# Minibinder variants against methylated-DNA--[protein]-cysteine S-methyltransferase

The target is methylated-DNA--[protein]-cysteine S-methyltransferase from Gammaproteobacteria.

Target sequence: MDDEFAQQLYAWLAQVPAGHVVTYGQLAALIGRPQGARWVGHRLSRLPPGSGLPWHRVVNASGRSSLPLDKGGSNRQLRLLQREGVVATAGRVSLKRYRWQP

Starting binder: MSEKEYRKEQEEEFEEYLEEHSPSEKQLKSWRKTLKPYYRVLRKKYKSSSPEVRRRIRENARIVLSVIERIEKLEEERRRQ

In silico complex, binder last:
Amino acid sequence: MDDEFAQQLYAWLAQVPAGHVVTYGQLAALIGRPQGARWVGHRLSRLPPGSGLPWHRVVNASGRSSLPLDKGGSNRQLRLLQREGVVATAGRVSLKRYRWQP
Amino acid sequence: MSEKEYRKEQEEEFEEYLEEHSPSEKQLKSWRKTLKPYYRVLRKKYKSSSPEVRRRIRENARIVLSVIERIEKLEEERRRQ
């Protein structure tokens, strides 16, 4: 059961294009687990940066970083987003402007 | 950003993490057990996807495979010590 959700999560995440973001709740809904945003965040926090899973494109409902990474994690996420053309203002990414709508 | 530039950036991010954190054998095994099933999912999804989605999956799949190989090499090196 959890492996099936994790496989669907990774399949959806792999499809998020550069220059866009999604929220944890959006991914949870896409995999058929709409109340599972916390579970999504926990699964993604287990991966190292640069793993080929574009976790940096996932933000919380307010457009901010929520993943507890190393001491530079939020800065690293925003830097990767900026290189893809996603601009944050005071640490917040505009979901109106950048949210992926599959 | 080109596919090649993106891949290089991801490789640099992973290597910096390895240098900063020196992951244990247990952590390396955990990453491998997560990433290998993910790679298989990407391969399967690739076959049933549109051309645009295939391109994005290919980008990610190349990086995931490289990371898995790097992890396996690290695990092998530690077994020889």

None of these binders has been made or assayed, so every structure and binding effect here is a prediction.

## Binder helix 1 and the target's loops and arginines

What does E9R/F14L/I63V do to the starting binder, the first parent sequence? Binder Glu9 forms a salt bridge with target Arg83, Phe14 rests on target Pro48 and Gly50, and Ile63 meets target Gly52.

The variant comes out behind in the prediction. The new arginine sits near target Arg76 and Arg83, the leucine only grazes the target, and the valine makes no lasting contact. Charge repulsion and looser packing may both contribute.

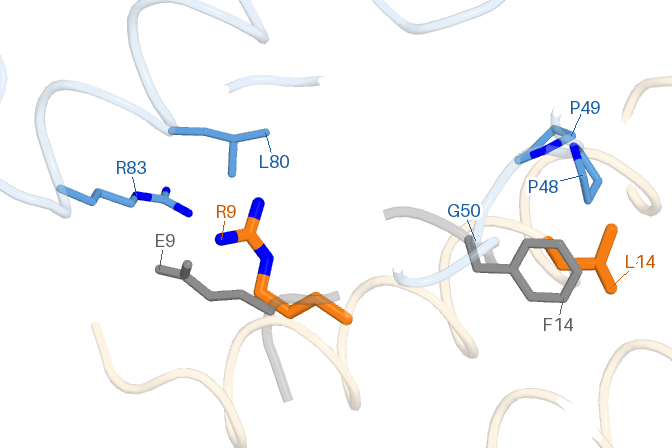
E9R/F14L, with old side chains gray, new ones orange, and target residues including Pro48, Gly50 and Arg83 blue. Only one of the repeated predictions is pictured each time, with dashes for its possible hydrogen bonds; the text counts only contacts that most of the models share.

How does M1Q/E13F/F14Y/Y17F fare? Binder Met1 touches target Arg83, Glu13 pairs with target Arg76 and Arg79, and the Phe14 and Tyr17 rings together cover target Pro48 to Gly50.

It is predicted to diminish binding sharply, and no reliable bound arrangement emerges. Losing the glutamate's salt bridges is one plausible cause among several.

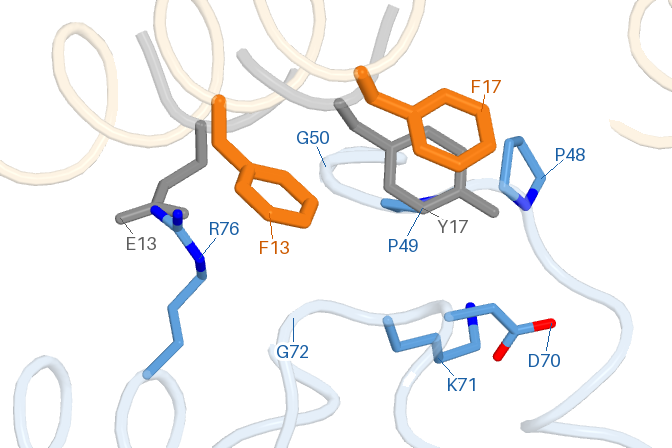
E13F/Y17F near target Pro48, Pro49 and Arg76.

What happens with Y6Q alone? Binder Tyr6 lies against target His56.

This swap is predicted to boost binding and joins the parent sequence. The glutamine only brushes target Ala18 and Arg57, while binder helix 2 gains contacts with target Tyr10, Ala14 and Ser51, and helix 3 loses some. Removing the ring may let the binder settle differently, though the local contacts do not explain the gain.

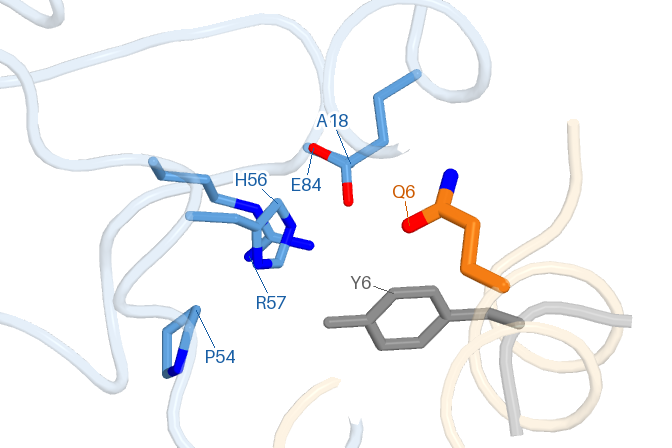
Y6Q beside target Ala18, His56 and Arg57.

Where does Q10E/E13Y/W31M land? Binder Gln10 touches target Gly50, and Glu13 now pairs with target Arg76, Arg79 and Arg83. Binder Trp31 rests on target Pro48 and hydrogen-bonds to the target's Arg46 backbone.

It comes out far behind in the prediction, without a dependable placement. Tyrosine lacks the glutamate's charge and methionine cannot donate the tryptophan's hydrogen bond, so either loss could matter.

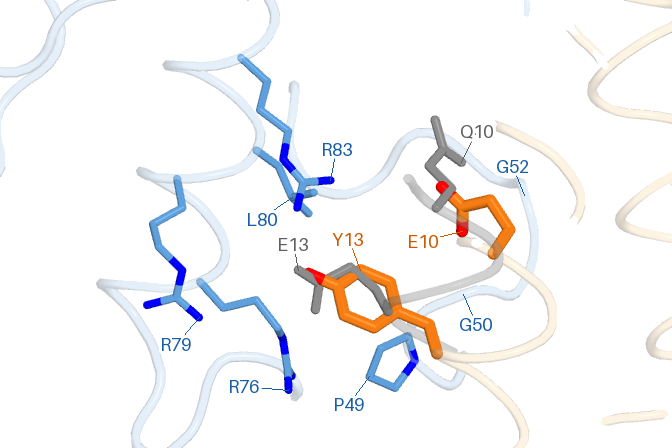
Q10E/E13Y with target Gly50, Arg76, Arg79 and Arg83.

What follows from M1R/E3W/Q10T/F14Y? Binder Met1 meets target Arg83, while binder Glu3 has no consistent partner. The binder's Gln10 and Phe14 share target Gly50, with the ring also on Pro48.

Predicted binding diminishes greatly, and the complex is too uncertain to read. An arginine near target Arg83 could be repelled, but its effect cannot be separated from the rest.

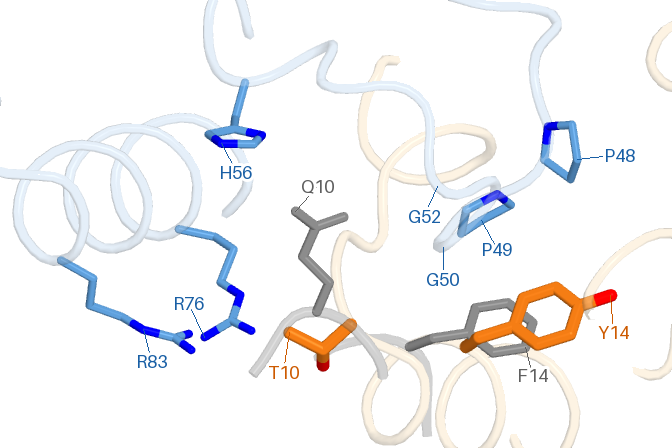
Q10T/F14Y around target Pro48, Pro49 and Gly50.

What about M1Y/Q10L/L35H/V64L? Binder Met1 and Gln10 touch target Arg83 and Gly50 respectively, Leu35 sits against target Leu47 and Ser51, and Val64 covers target Gly52.

The variant falls far behind in the prediction and finds no convincing position. A polar histidine may suit target Leu47 poorly, or added bulk may crowd the loop.

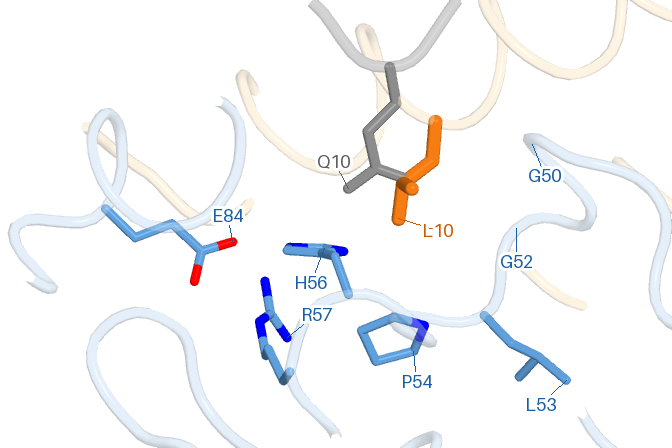
Q10L near target Gly50, Gly52 and His56.

What does F14Y do by itself? Binder Phe14 lays its ring over target Pro48 and Gly50.

This swap is predicted to diminish binding severely, leaving no trustworthy model of the complex. The added hydroxyl probably lacks room or a hydrogen-bond partner. It could also account for the earlier variants containing F14Y, which therefore say little about their other swaps.

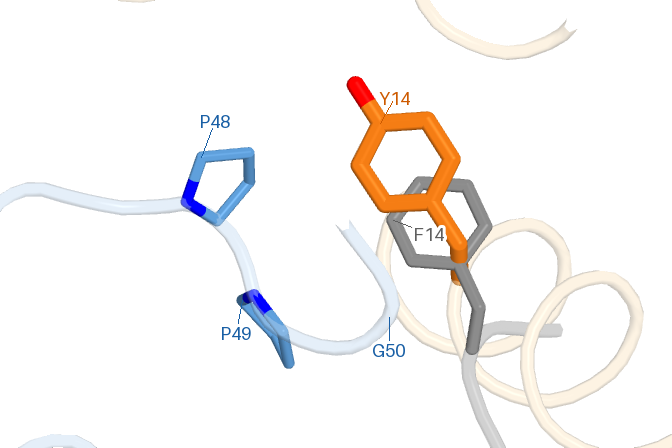
F14Y with target Pro48, Pro49 and Gly50.

## Binder helices 2 and 3 and the target's proline loop

How does Y38W compare with the parent sequence? Binder Tyr38 nestles among target Tyr10, Ala14 and Leu53.

It comes out far behind in the prediction. The tryptophan keeps target Tyr10 and Leu53 but loses Ala14, and binder Glu13 loses its bridge to target Arg83. The larger ring may shift the binder out of its close fit.

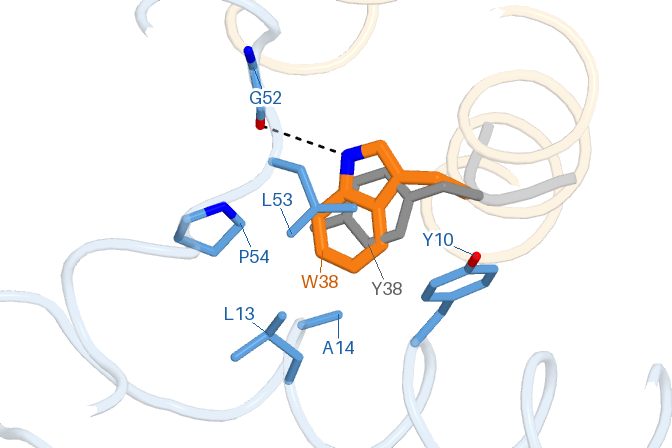
Y38W among target Tyr10, Ala14 and Leu53.

What is the effect of F14L/V41K/N60F? Binder Phe14 covers target Pro48 and Gly50, Val41 touches target Gln7, Tyr10 and Ala11, and Asn60 hydrogen-bonds to the backbone of target Gly52.

Predicted binding diminishes steeply, and the binder docks differently. The leucine moves to target Met1 and Phe5, the lysine skims target Gly50 to Gly52, and the phenylalanine lands on target Tyr10, Leu47 and Leu53. Adding charge to one packing surface and a ring to another may encourage the rearrangement.

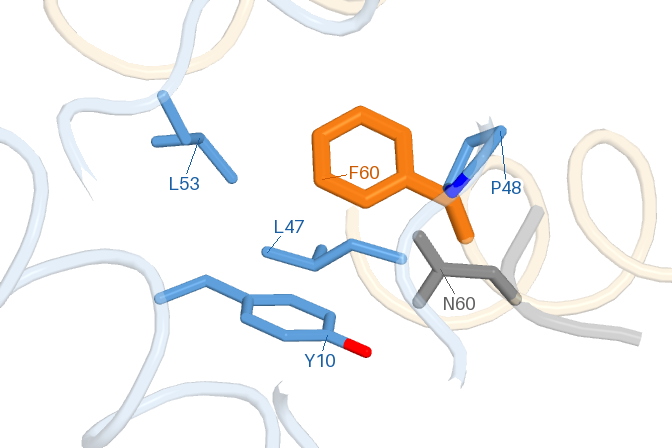
N60F near target Tyr10, Leu47 and Leu53, with the old binder overlaid on the new pose.

How does Q10H/E13M/W31Y turn out? Binder Gln10 meets target Gly50, Glu13 bridges to target Arg76, Arg79 and Arg83, and Trp31 engages target Pro48 and the Arg46 backbone.

It comes out behind in the prediction. The new side chains all pack: histidine on target Gly50 and Leu80, methionine on those plus Pro49 and Arg76, and tyrosine along target Arg46 to Pro48. This apparently does not repay the lost salt bridges and hydrogen bond.

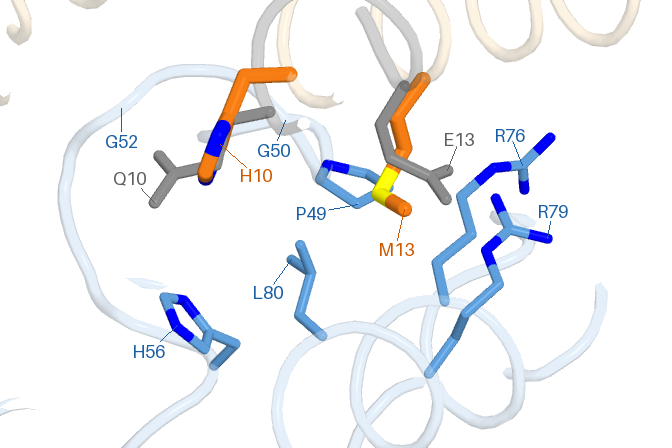
Q10H/E13M beside target Gly50, Arg76 and Leu80.

What comes of K45Q/R56V/V64Y? Binder Lys45 leans on target Gln15, binder Arg56 hydrogen-bonds to that residue's backbone, and Val64 sits on target Gly52.

The variant is predicted to diminish binding markedly. The glutamine hydrogen-bonds to target Gln15, the valine touches target Gln15 and Pro17 without the backbone bond, and the tyrosine hardly engages target Ser51 and Gly52. Binder Glu13 also loses its bridges to target Arg79 and Arg83, suggesting a disturbance that spreads across the interface.

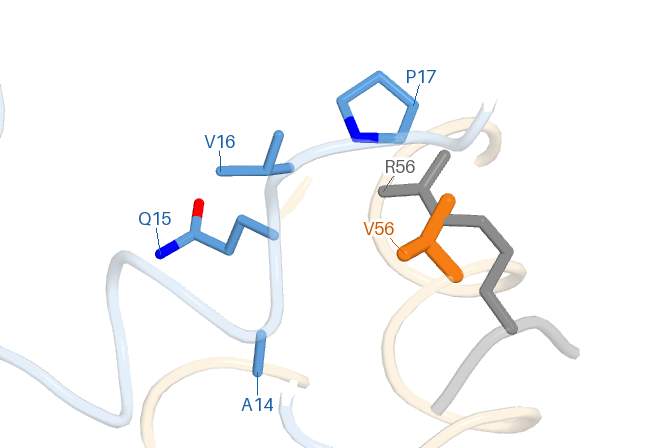
R56V alongside target Ala14, Gln15, Val16 and Pro17.

What does Y17M change? Binder Tyr17 lies across target Pro48 and Pro49.

The swap comes out far behind in the prediction. Methionine holds only target Pro48, and binder Glu9 loses its bridge to target Arg83. Aromatic faces stack well against proline rings, a fit that a flexible chain probably cannot reproduce.

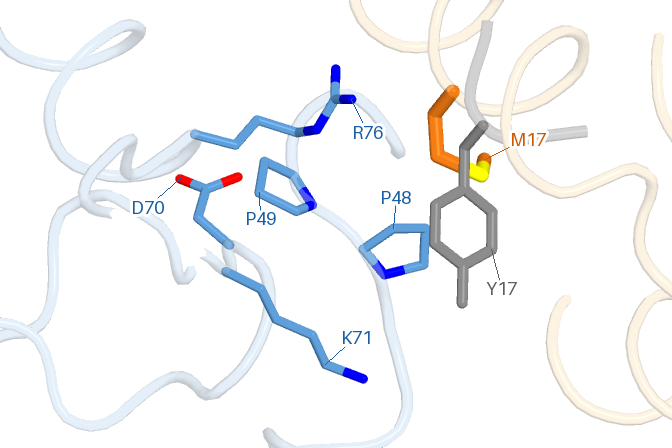
Y17M next to target Pro48, Pro49 and Arg76.

## Around target Gly50, Arg83 and Gln15

Where does E9I/Q10F/W31F stand? Binder Glu9 pairs with target Arg83, Gln10 touches target Gly50, and Trp31 meets target Pro48 and the Arg46 backbone.

It is predicted to boost binding and becomes the parent sequence. The isoleucine lies against target Arg83, which now pairs with binder Glu12. Binder Phe10 spans target Gly50, Gly52 and His56, while Phe31 covers target Leu47 and Pro48 without a hydrogen bond. Arginine has a hydrocarbon stem and a charged tip, so separate nonpolar and acidic partners may suit it.

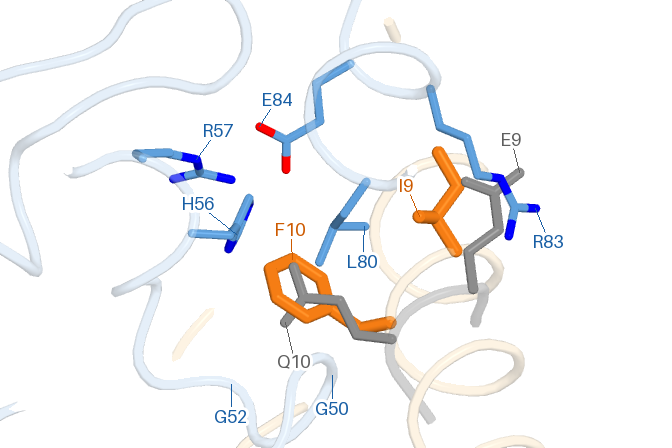
E9I/Q10F with target Gly50, His56 and Arg83.

What results from F10L/Y38S/L42S/V64F? Binder Phe10 spans target Gly50, Gly52 and His56, and Tyr38 sits among target Tyr10, Ala14 and Leu53. Binder Leu42 just reaches target Ala14, and Val64 meets target Gly52.

Predicted binding diminishes drastically, with no well-defined complex. Serine would leave much of the tyrosine's space empty, a likely cost, although no swap is isolated here.

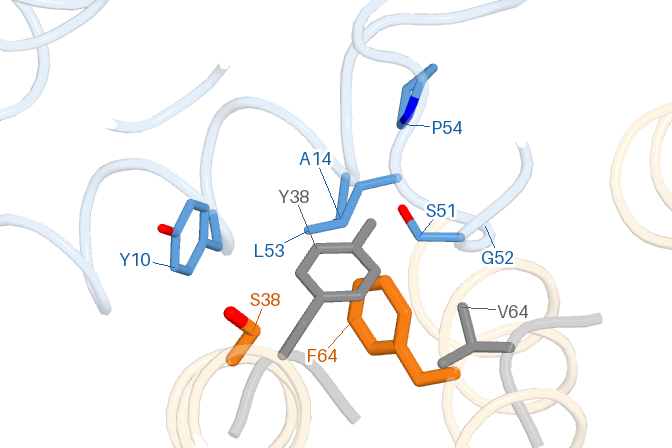
Y38S/V64F near target Tyr10, Ala14, Gly52 and Leu53.

What happens when I9E restores the starting residue? Binder Ile9 rests against target Arg83.

The variant comes out far behind in the prediction. The glutamate regains its bridge to target Arg83, but binder Glu12 loses its own, and binder Met1 leaves target Glu84. This single swap supports isoleucine in this background, perhaps because neighboring acids compete for the same arginine.

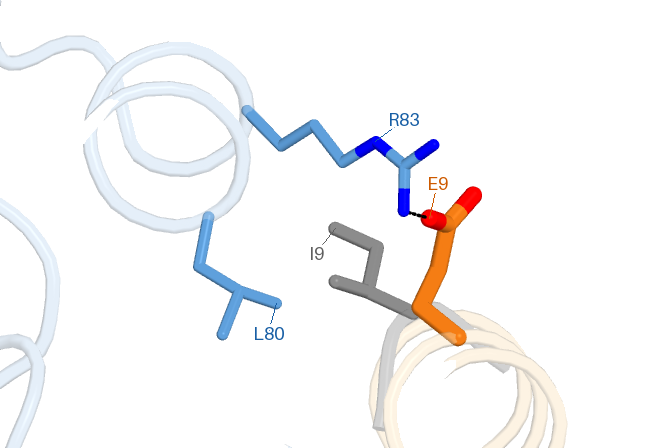
I9E beside target Leu80 and Arg83.

How does F10Q/F31W/K45M/V53M perform? Binder Phe10 covers target Gly50, Gly52 and His56, and Phe31 covers target Leu47 and Pro48. Binder Lys45 touches target Gln15, which binder Val53 only grazes.

It comes out ahead in the prediction and becomes the parent sequence. The restored glutamine meets target Gly50, and the tryptophan recovers its bond to the target's Arg46 backbone. Binder Met45 spreads over target Ala11, Ala14 and Gln15, and binder Met53 also presses on Gln15. Broader nonpolar packing may help, but the credit cannot be divided.

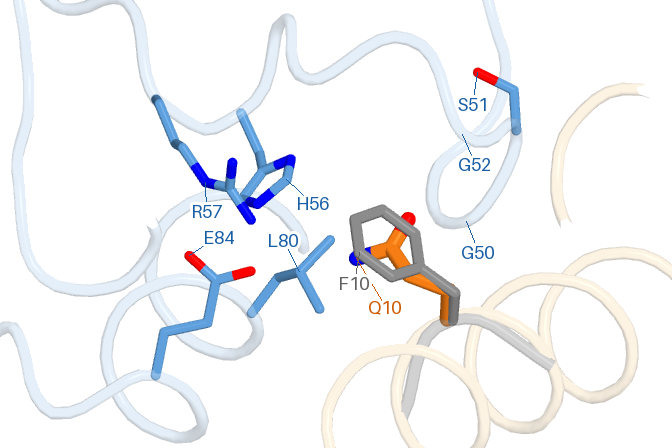
F10Q with target Gly50, Gly52 and His56.

## The end of binder helix 1 and target Arg76

What does E13R/Y17H/M53L/V67I bring? Binder Glu13 pairs with target Arg76, Arg79 and Arg83, and Tyr17 covers target Pro48, Pro49 and Arg76. Binder Met53 and Val67 touch target Gln15 and Ser51 respectively.

It is predicted to diminish binding greatly. The arginine meets target Trp55 but lies close to Arg76, and the histidine keeps only target Pro49. The leucine retains target Gln15, while the isoleucine skims target Pro48 and Gly50. Reversing a charge beside the arginines is a likely contributor.

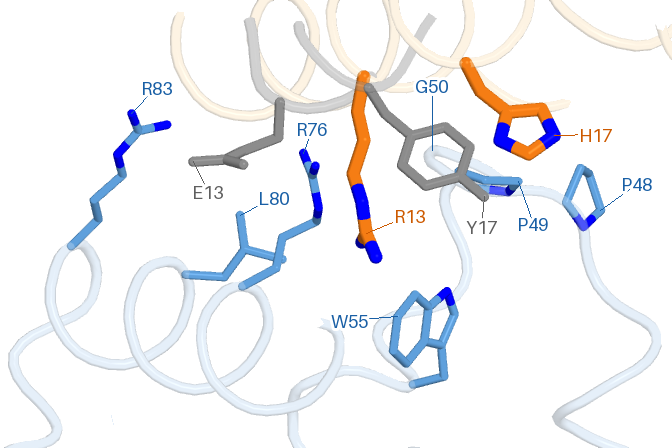
E13R/Y17H around target Pro49, Trp55 and Arg76.

How does E16D/Y17L/E20P fare? Binder Glu16 and Glu20 form salt bridges with target Arg79 and Arg76 respectively, flanking binder Tyr17 on the target's prolines and Arg76.

It falls far behind in the prediction. The aspartate only brushes target Arg76, the leucine loses target Pro49, and the new proline has no stable contact. Lost charge pairs, a missing ring and proline's strain on a helix could all play a part.

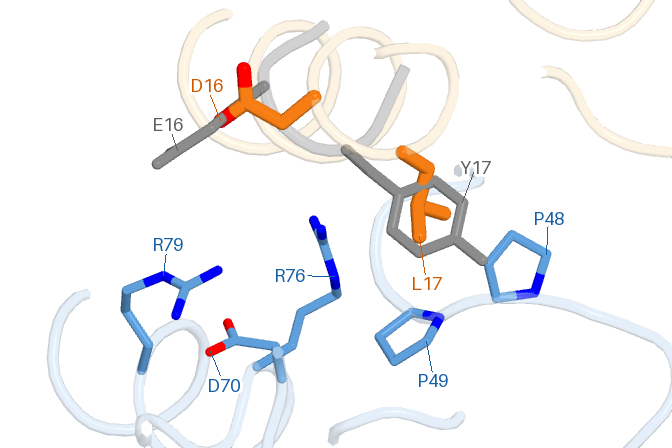
E16D/Y17L near target Pro48, Pro49, Arg76 and Arg79.

## The whole interface

The best design carries Y6Q/E9I/K45M/V53M and comes out far ahead of the starting binder in the prediction.

Final binder: MSEKEQRKIQEEEFEEYLEEHSPSEKQLKSWRKTLKPYYRVLRKMYKSSSPEMRRRIRENARIVLSVIERIEKLEEERRRQ

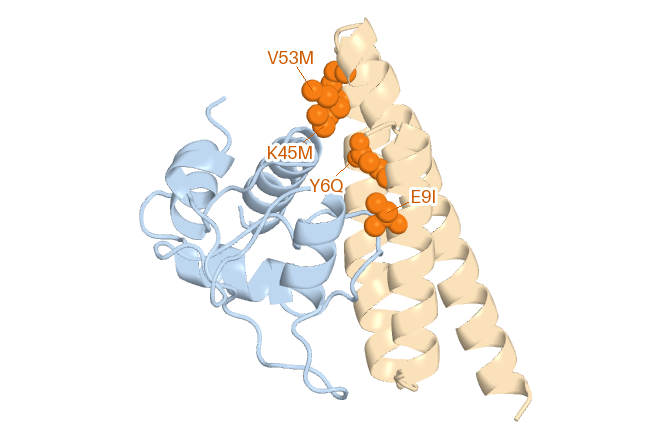
The final complex, with the target pale blue, the binder pale orange, and side chains that differ from the start as orange spheres.

The predictions favor a binder with closely fitted aromatic rings: Phe14 and Tyr17 on the target's Pro48 to Gly50 loop, and Tyr38 among target Tyr10, Ala14 and Leu53. Single swaps support these choices, along with glutamine over tyrosine at binder position 6 and isoleucine over glutamate at position 9.

Evidence from combined swaps is less direct. It favors acids at binder positions 13, 16 and 20, which join Glu12 in facing the target's arginines, and methionines at 45 and 53 near target Gln15. The best model also keeps backbone hydrogen bonds from binder Trp31, Arg56 and Asn60, and aliphatic side chains at binder positions 35, 41, 63, 64 and 67.

For predicted binding, avoid positive charge opposite the target's arginines, a hydroxyl on binder Phe14, loss of the ring at position 17 and a larger ring at position 38.